Mutating a nanobody against pyridoxamine 5'-phosphate oxidase

Charged side chains favor water, while aromatic rings favor burial, and a binder must somehow accommodate both when they lie side by side. This site on Streptomyces pyridoxamine 5'-phosphate oxidase poses that problem. All structures and binding outcomes here are computed predictions, not laboratory measurements.

Target: MTETEADPHTEPAPPRGGPERKRHVLDRLAKEHDAWVATASSDGEPCLVPLSFVWDRGTLLMCTRRTNPTALNLTPGGPAVVTLDATRDVVHIEGTAVLEEGSGLDPASADAFAAALGWDPRDRKSWVYLRVTPHTVKSWREVNELAGRELMREGNWLV

Starting nanobody: QVQLVESGGGMVQPGGSLRLSCAASGFTFSFYWMSWVRRAPGKGPEWVSDITVDGGIIYYADSVKGRFTISRDNAKNTLYLQMNSLKPEDTALYYCVKEDFIAGIFRRSWGQGTQVTVSS

The two are predicted to dock like this:
């Protein structure tokens, strides 16, 4: 396959270097507040739902109703995959997710969540927080960015 | 248009009872969790209770558990709060809230509130 097999009316931008991709990813995580979150039951049945998040000290802090499949799948905690929007501007995060009760959440984290999202569930018993700690982060736009797409491995930024 | 109209507030002495009602219209009532939230004078909103779509699961704030009972009648599009053993600290404006959560964006619709005053 050659690059000339792409849509002839659009040419991809030059590939971003690793440091630029990391900066872009971190900027998106700081400014954006909605993501798709995938979890699975113990039998492997997938669940994919949109959740609001805050980027909080290197993790994604979210909340969900305790009765939702996402919360049930993470009881106990387990793997989660998080993607931002736009399948042509990919931010793909694999991590370990745990549930946190509002009563046990660091107040600074709960304050940051409430300020960013305009809603504060920390005292609501029907809701639970969910924290995803990334271990693998990938970012790419067009096919010319598939090389070098891995920005974090085993919890460590490669760039 | 979503409309939520609370009623049943009033003045009572400590230890008394009130039953709040919330008439809902402009949406399919049975599709949504409903909540009661209250605002005491000079304070921010305090969550009181949640009820699921079919009433099968109910949550209460610790401050009201054992004294308040939330219920819903989906055939009448009405949410209720039975308040027993009322205390002066229950004095507040009580709101019926439609809980709506769309694509990670939280939206809530509030009624006008009904005043509950507990004083001797």
């Amino acid at each position: 396959m050659t690059e000339t097999e792409a849509d002839p009316h659009t040419e991809p931008a030059p590939p971003r270097g690793g440091p630029e991709r990391k900066r872009h990813v971190l900027d998106r995580l700081a400014k954006e507040h909605d993501a798709w979150v995938a979890t699975a039951s113990s039998d492997g049945e997938p669940c994919l739902v949109p959740l609001s998040f805050v980027w909080d000290r290197g993790t994604l802090l979210m909340c969900t109703r305790r009765t939702n499949p996402t919360a049930l799948n993470l009881t106990p905690g387990g793997p989660a995959v998080v993607t931002l929007d736009a399948t042509r501007d990919v931010v793909h995060i694999e991590g370990t997710a745990v549930l946190e009760e509002g009563s046990g959440l660091d107040p600074a984290s709960a304050d940051a969540f409430a300020a960013a999202l305009g809603w504060d569930p920390r005292d609501r018993k029907s809701w639970v927080y969910l924290r995803v700690t990334p271990h693998t982060v990938k970012s790419w736009r067009e096919v010319n960015e598939l090389a070098g797409r891995e920005l974090m491995r085993e919890g460590n930024w490669l760039v | 248009q979503v409309q939520l109209v609370e009623s049943g507030g009033g003045m009572v002495q400590p230890g008394g009872s009130l039953r709040l009602s919330c008439a809902a219209s402009g949406f399919t009532f049975s599709f949504y969790w409903m909540s009661w939230v209250r605002r005491a004078p000079g304070k921010g909103p305090e969550w009181v209770s949640d009820i699921t779509v079919d009433g099968g699961i109910i949550y209460y704030a610790d401050s009201v558990k054992g004294r308040f009972t939330i219920s819903r009648d989906n055939a009448k599009n009405t949410l209720y709060l039975q308040m027993n053993s009322l205390k002066p600290e229950d004095t507040a404006l009580y709101y019926c809230v439609k809980e709506d959560f769309i694509a990670g964006i939280f939206r809530r619709s509030w009624g006008q509130g009904t005043q509950v005053t507990v004083s001797s």

Residues are numbered sequentially along each chain, not by an antibody scheme. The parent sequence is always the best design so far.

Design 1. Problem: In the binder's CDR3 loop, F106 rests against target W119. Would F106L disrupt binding? Solution: No, it enhances predicted binding and is kept. L106 touches target W127 as well as W119, suggesting that leucine fits better between these rings.

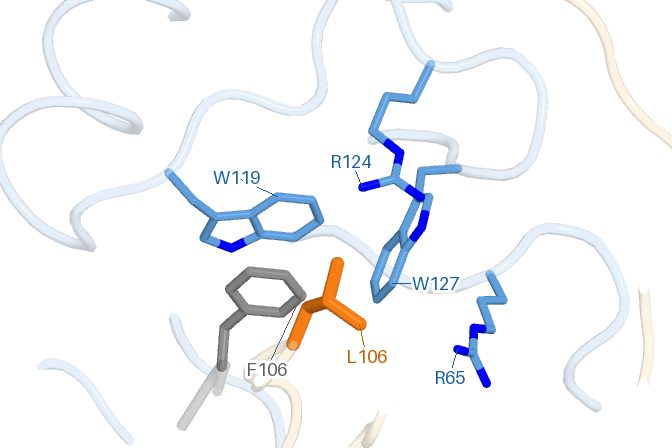
F106L near target W119 and W127, with the old side chain gray, the new one orange and target residues blue. Throughout, dashed lines are the polar contacts of just the one model drawn; only those that persist from model to model count as bonds in the text.

Design 2. Problem: CDR3 residue E99 forms a salt bridge with target R124. Compared with the parent sequence, does E99Q improve binding? Solution: No, predicted binding declines sharply, and E99 stays. No reliable pose emerges. Glutamine is similar in size but neutral, so the negative charge probably matters.

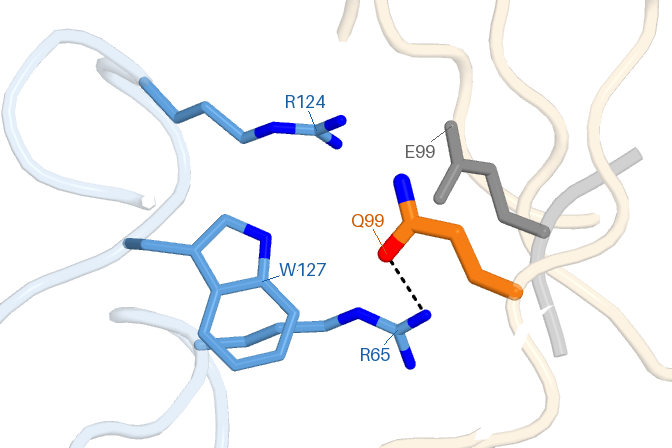
E99Q near target R65, R124 and W127.

Design 3. Problem: Binder E99 pairs with target R124, and G104 in CDR3 makes a backbone hydrogen bond with target P50. Say we introduce E99R and G104R. Gain, loss, or no real change? Solution: A large predicted loss, so both are dropped. The binder cannot be placed with confidence. Charge repulsion at 99 or crowding at 104 could be responsible.

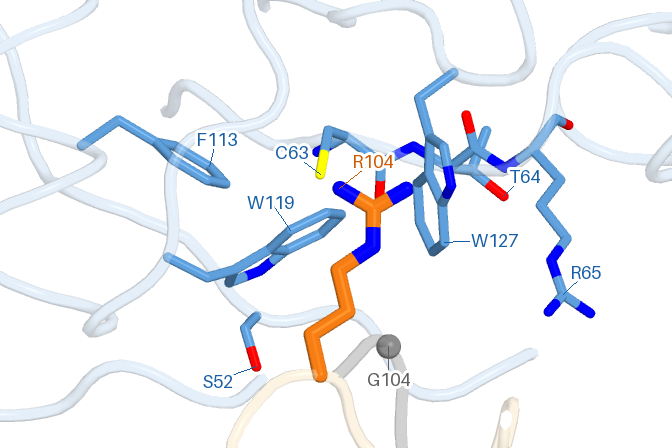
G104R laid onto the parent's pose, near target S52, C63, R65 and W119.

Design 4. Problem: F31 in CDR1 has no steady target contact, while R108 in CDR3 lies near the similarly charged target R124. Would F31D with R108E disrupt binding? Solution: No, predicted binding strengthens, and both carry forward. D31 remains unengaged, but E108 forms a salt bridge with R124. Binder E99 also pairs with target R65, and binder A103 gains a backbone bond to target S52. Turning repulsion into attraction is a plausible reason, though neither mutation is tested alone.

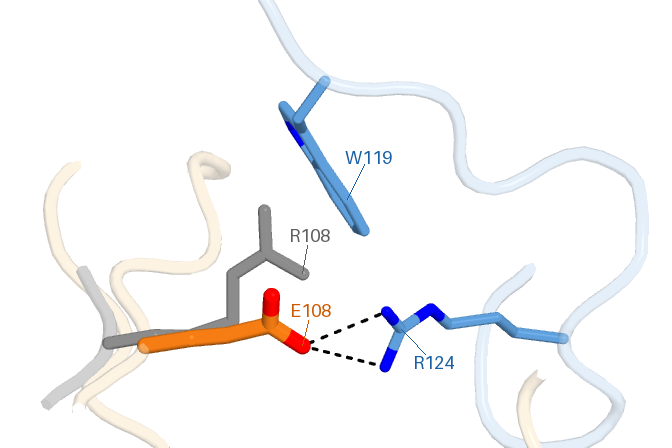
R108E near target W119 and R124.

Design 5. Problem: CDR3 residue I105 leans on target S52. Does the I105V version bind better than the parent sequence? Solution: No, predicted binding is on a par, and I105 stays. Valine only grazes target S52 and W119, and binder A103 loses its bond to the S52 backbone. This small trim appears tolerable.

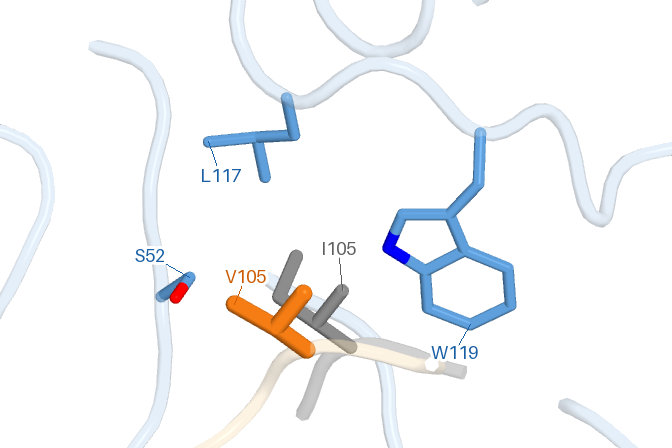
I105V near target S52, L117 and W119.

Design 6. Problem: Binder E108 pairs with target R124. Say we shorten it with E108D. Gain, loss, or no real change? Solution: A predicted loss, so E108 remains. Aspartate keeps the salt bridge, and framework W47 gains contact with target D123. The contacts do not explain the decline, though a shorter reach may strain the pairing.

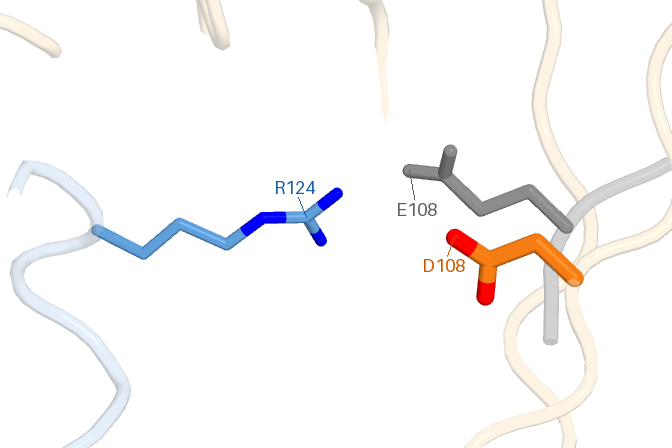
E108D beside target R124.

Design 7. Problem: Binder G104 brushes target P50, L51, S52, C63 and W119, while binder L106 meets W119 and W127. Would G104M with L106M disrupt binding? Solution: Yes, modelled binding weakens, and neither is kept. M106 retains the tryptophan contacts, and M104 touches target D34, P50 and L51 while its backbone bonds to S52. However, binder A103 and I105 lose their hold on S52, suggesting that bulk at 104 displaces the loop.

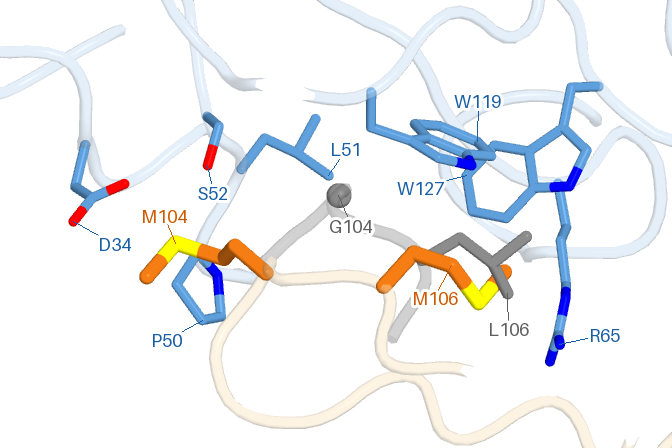
G104M and L106M near target D34, P50, L51, S52, W119 and W127.

Design 8. Problem: In CDR2, D50 hydrogen-bonds to target S126, and Y59 lies against target R66, K125 and S126. Does D50W with Y59T improve on the parent sequence? Solution: No, predicted binding falls steeply, and both are discarded. With no dependable pose, the cause is uncertain: tryptophan may crowd a polar spot, and threonine may cover too little surface.

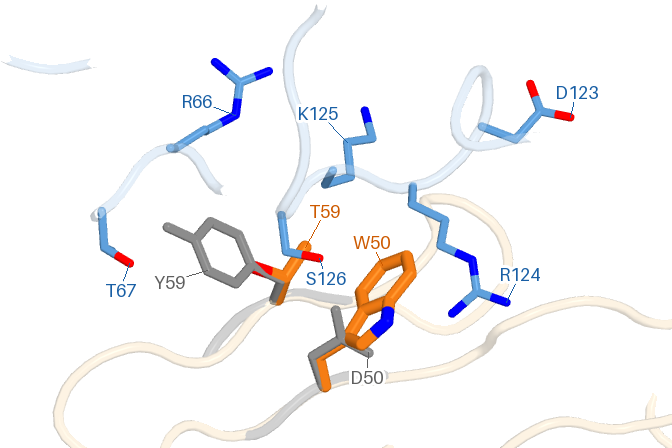
D50W and Y59T laid onto the parent's pose, near target R66, R124, K125 and S126.

Design 9. Problem: Binder G104 only skims the target around P50, L51 and S52. Say we introduce G104Y. Gain, loss, or no real change? Solution: A predicted loss, so glycine stays. Tyrosine presses on P50 and L51, but binder A103 and I105 again let go of S52. Glycine probably allows its neighbors to settle against this strand.

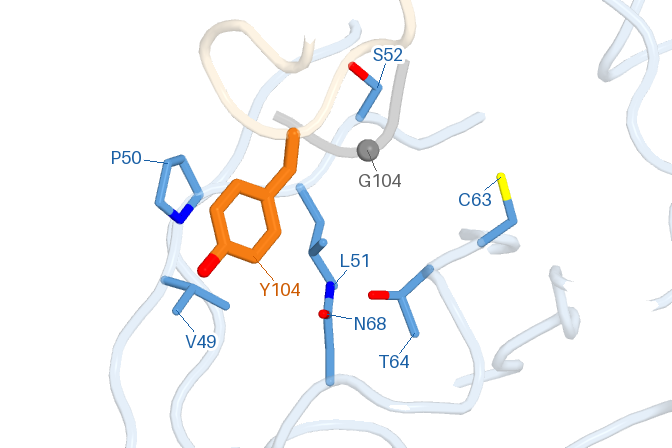
G104Y near target P50, L51, S52 and C63.

Design 10. Problem: CDR3 residue F101 touches target L51, T64 and W127, while binder E108 pairs with target R124. Would F101T with E108W disrupt binding? Solution: Yes, predicted binding suffers badly, and both are rejected. T101 hydrogen-bonds to target R65 and touches W127, while W108 meets target W119. Despite new framework contacts, the salt bridge from 108 and the hold of binder A103 and I105 on target S52 disappear. Losing the acid may contribute, but the mutations' effects cannot be separated.

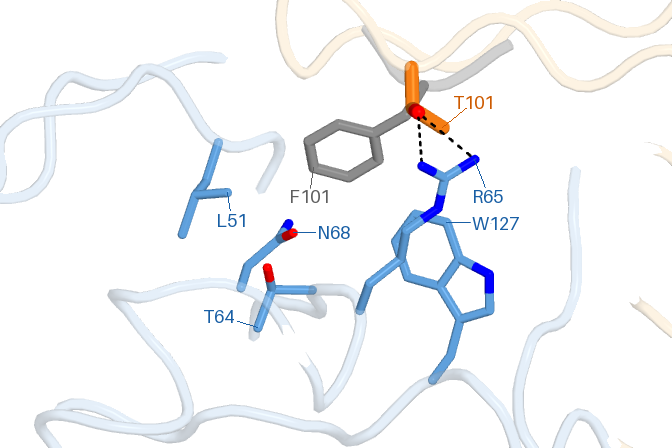
F101T near target L51, T64, R65 and W127.

Design 11. Problem: Binder E99 bridges target R65 and R124. Does the E99D version bind better than the parent sequence? Solution: No, computed binding declines, and E99 stays. Aspartate scarcely reaches either arginine, so length seems to matter alongside charge.

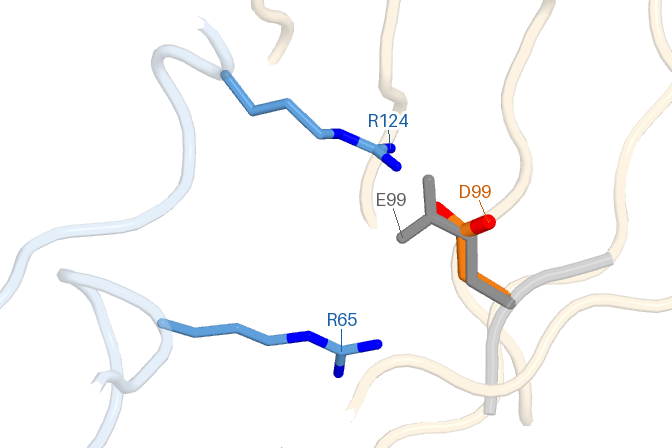
E99D near target R65 and R124.

Design 12. Problem: CDR3 residue R107 makes no lasting target contact. Say we introduce R107I. Gain, loss, or no real change? Solution: A predicted gain, which carries forward. I107 has no steady partner either, but the binder's G104 backbone now hydrogen-bonds to target W119. The benefit looks indirect, perhaps arising from loop shape or reduced positive charge.

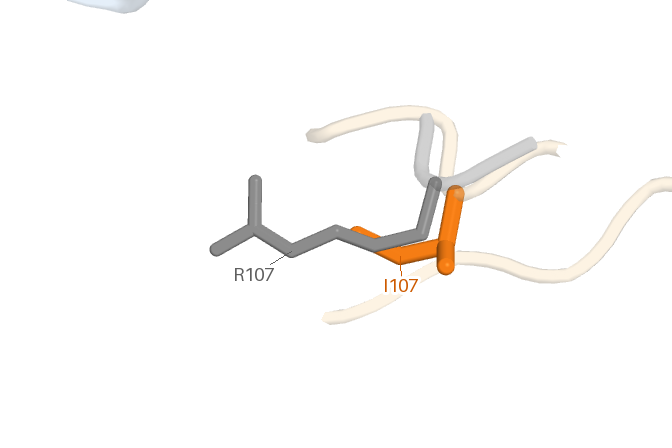
R107I, with no target residue close enough to draw.

Design 13. Problem: V53 in CDR2 lacks steady target contact, while A103 in CDR3 touches target P50 and L51 and bonds to S52. Would V53P with A103R disrupt binding? Solution: No, predicted binding improves, and both are kept. P53 stays unengaged. R103 retains the packing and the bond to the S52 backbone, adding a salt bridge to target D34, while binder D50 pairs with target R65. These charge pairs probably help, although proline may also contribute by stiffening CDR2.

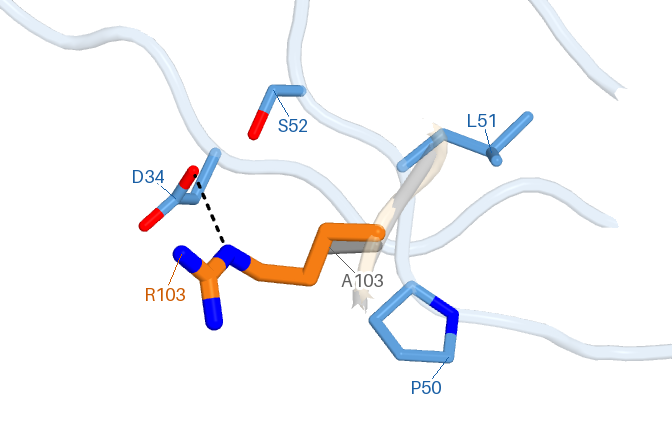
A103R near target D34, P50, L51 and S52.

Design 14. Problem: Binder Y59 covers target R66, K125 and S126. Compared with the parent sequence, does Y59E improve binding? Solution: No, predicted binding declines, and tyrosine remains. Glutamate touches K125 and S126 without forming a salt bridge and loses R66, while binder D50 and F101 disengage from target R65. A broad ring apparently serves better here than a complementary charge.

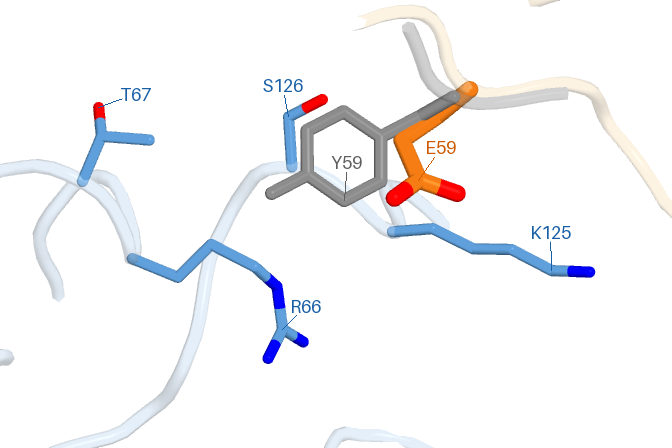
Y59E near target R66, K125 and S126.

Design 15. Problem: Binder L106 sits against target W119 and W127. Say we restore phenylalanine with L106F. Gain, loss, or no real change? Solution: A predicted loss, so leucine stays. F106 touches these tryptophans and target R124, but nearby contacts shift: binder D50 and F101 lose target R65, and binder R103 loses target L51. The larger ring may fit at its neighbors' expense.

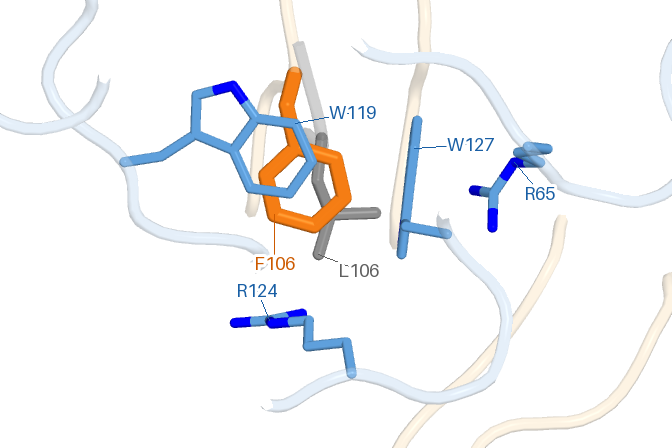
L106F near target R65, W119, R124 and W127.

Design 16. Problem: Binder F101 now rests on target R65 and W127. Would F101D disrupt binding? Solution: No, it enhances predicted binding and is kept. D101 still touches W127 and hydrogen-bonds to target N68. A small acid plausibly suits these polar, positively charged surroundings.

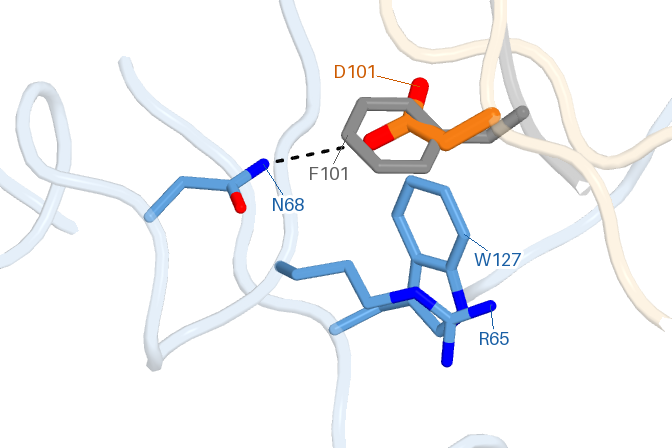
F101D near target R65, N68 and W127.

Design 16 is the best overall, combining F31D, V53P, F101D, A103R, L106 from F106L, R107I and R108E. Its interface is modelled with confidence, and its predicted binding is far better than that of the starting nanobody.

Final sequence: QVQLVESGGGMVQPGGSLRLSCAASGFTFSDYWMSWVRRAPGKGPEWVSDITPDGGIIYYADSVKGRFTISRDNAKNTLYLQMNSLKPEDTALYYCVKEDDIRGILIESWGQGTQVTVSS

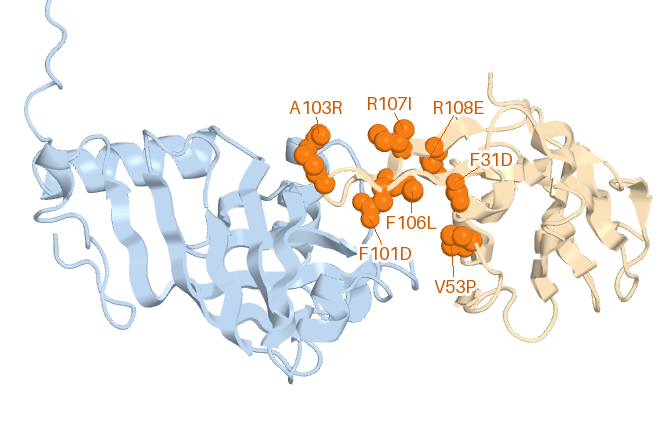
The final complex, with the target pale blue, the binder pale orange and side chains that differ from the start as orange spheres.

The predictions favor a binder that meets target R65 and R124 with acids of sufficient reach: glutamate at 99 and 108, supported by D50. They also favor aspartate at 101 beside target N68, leucine at 106 against target W119 and W127, and tyrosine at 59 across target R66, K125 and S126. Arginine at 103 appears to suit target D34, although it is only tested alongside V53P. Binder W33, W47 and D62 add contacts but are never varied. The changes to avoid, by these predictions, are shortening or removing the acids at 99 and 108, returning to phenylalanine at 106, giving up the ring at 59, and replacing G104 with a bulky residue, which seems to lift its CDR3 neighbors off target S52.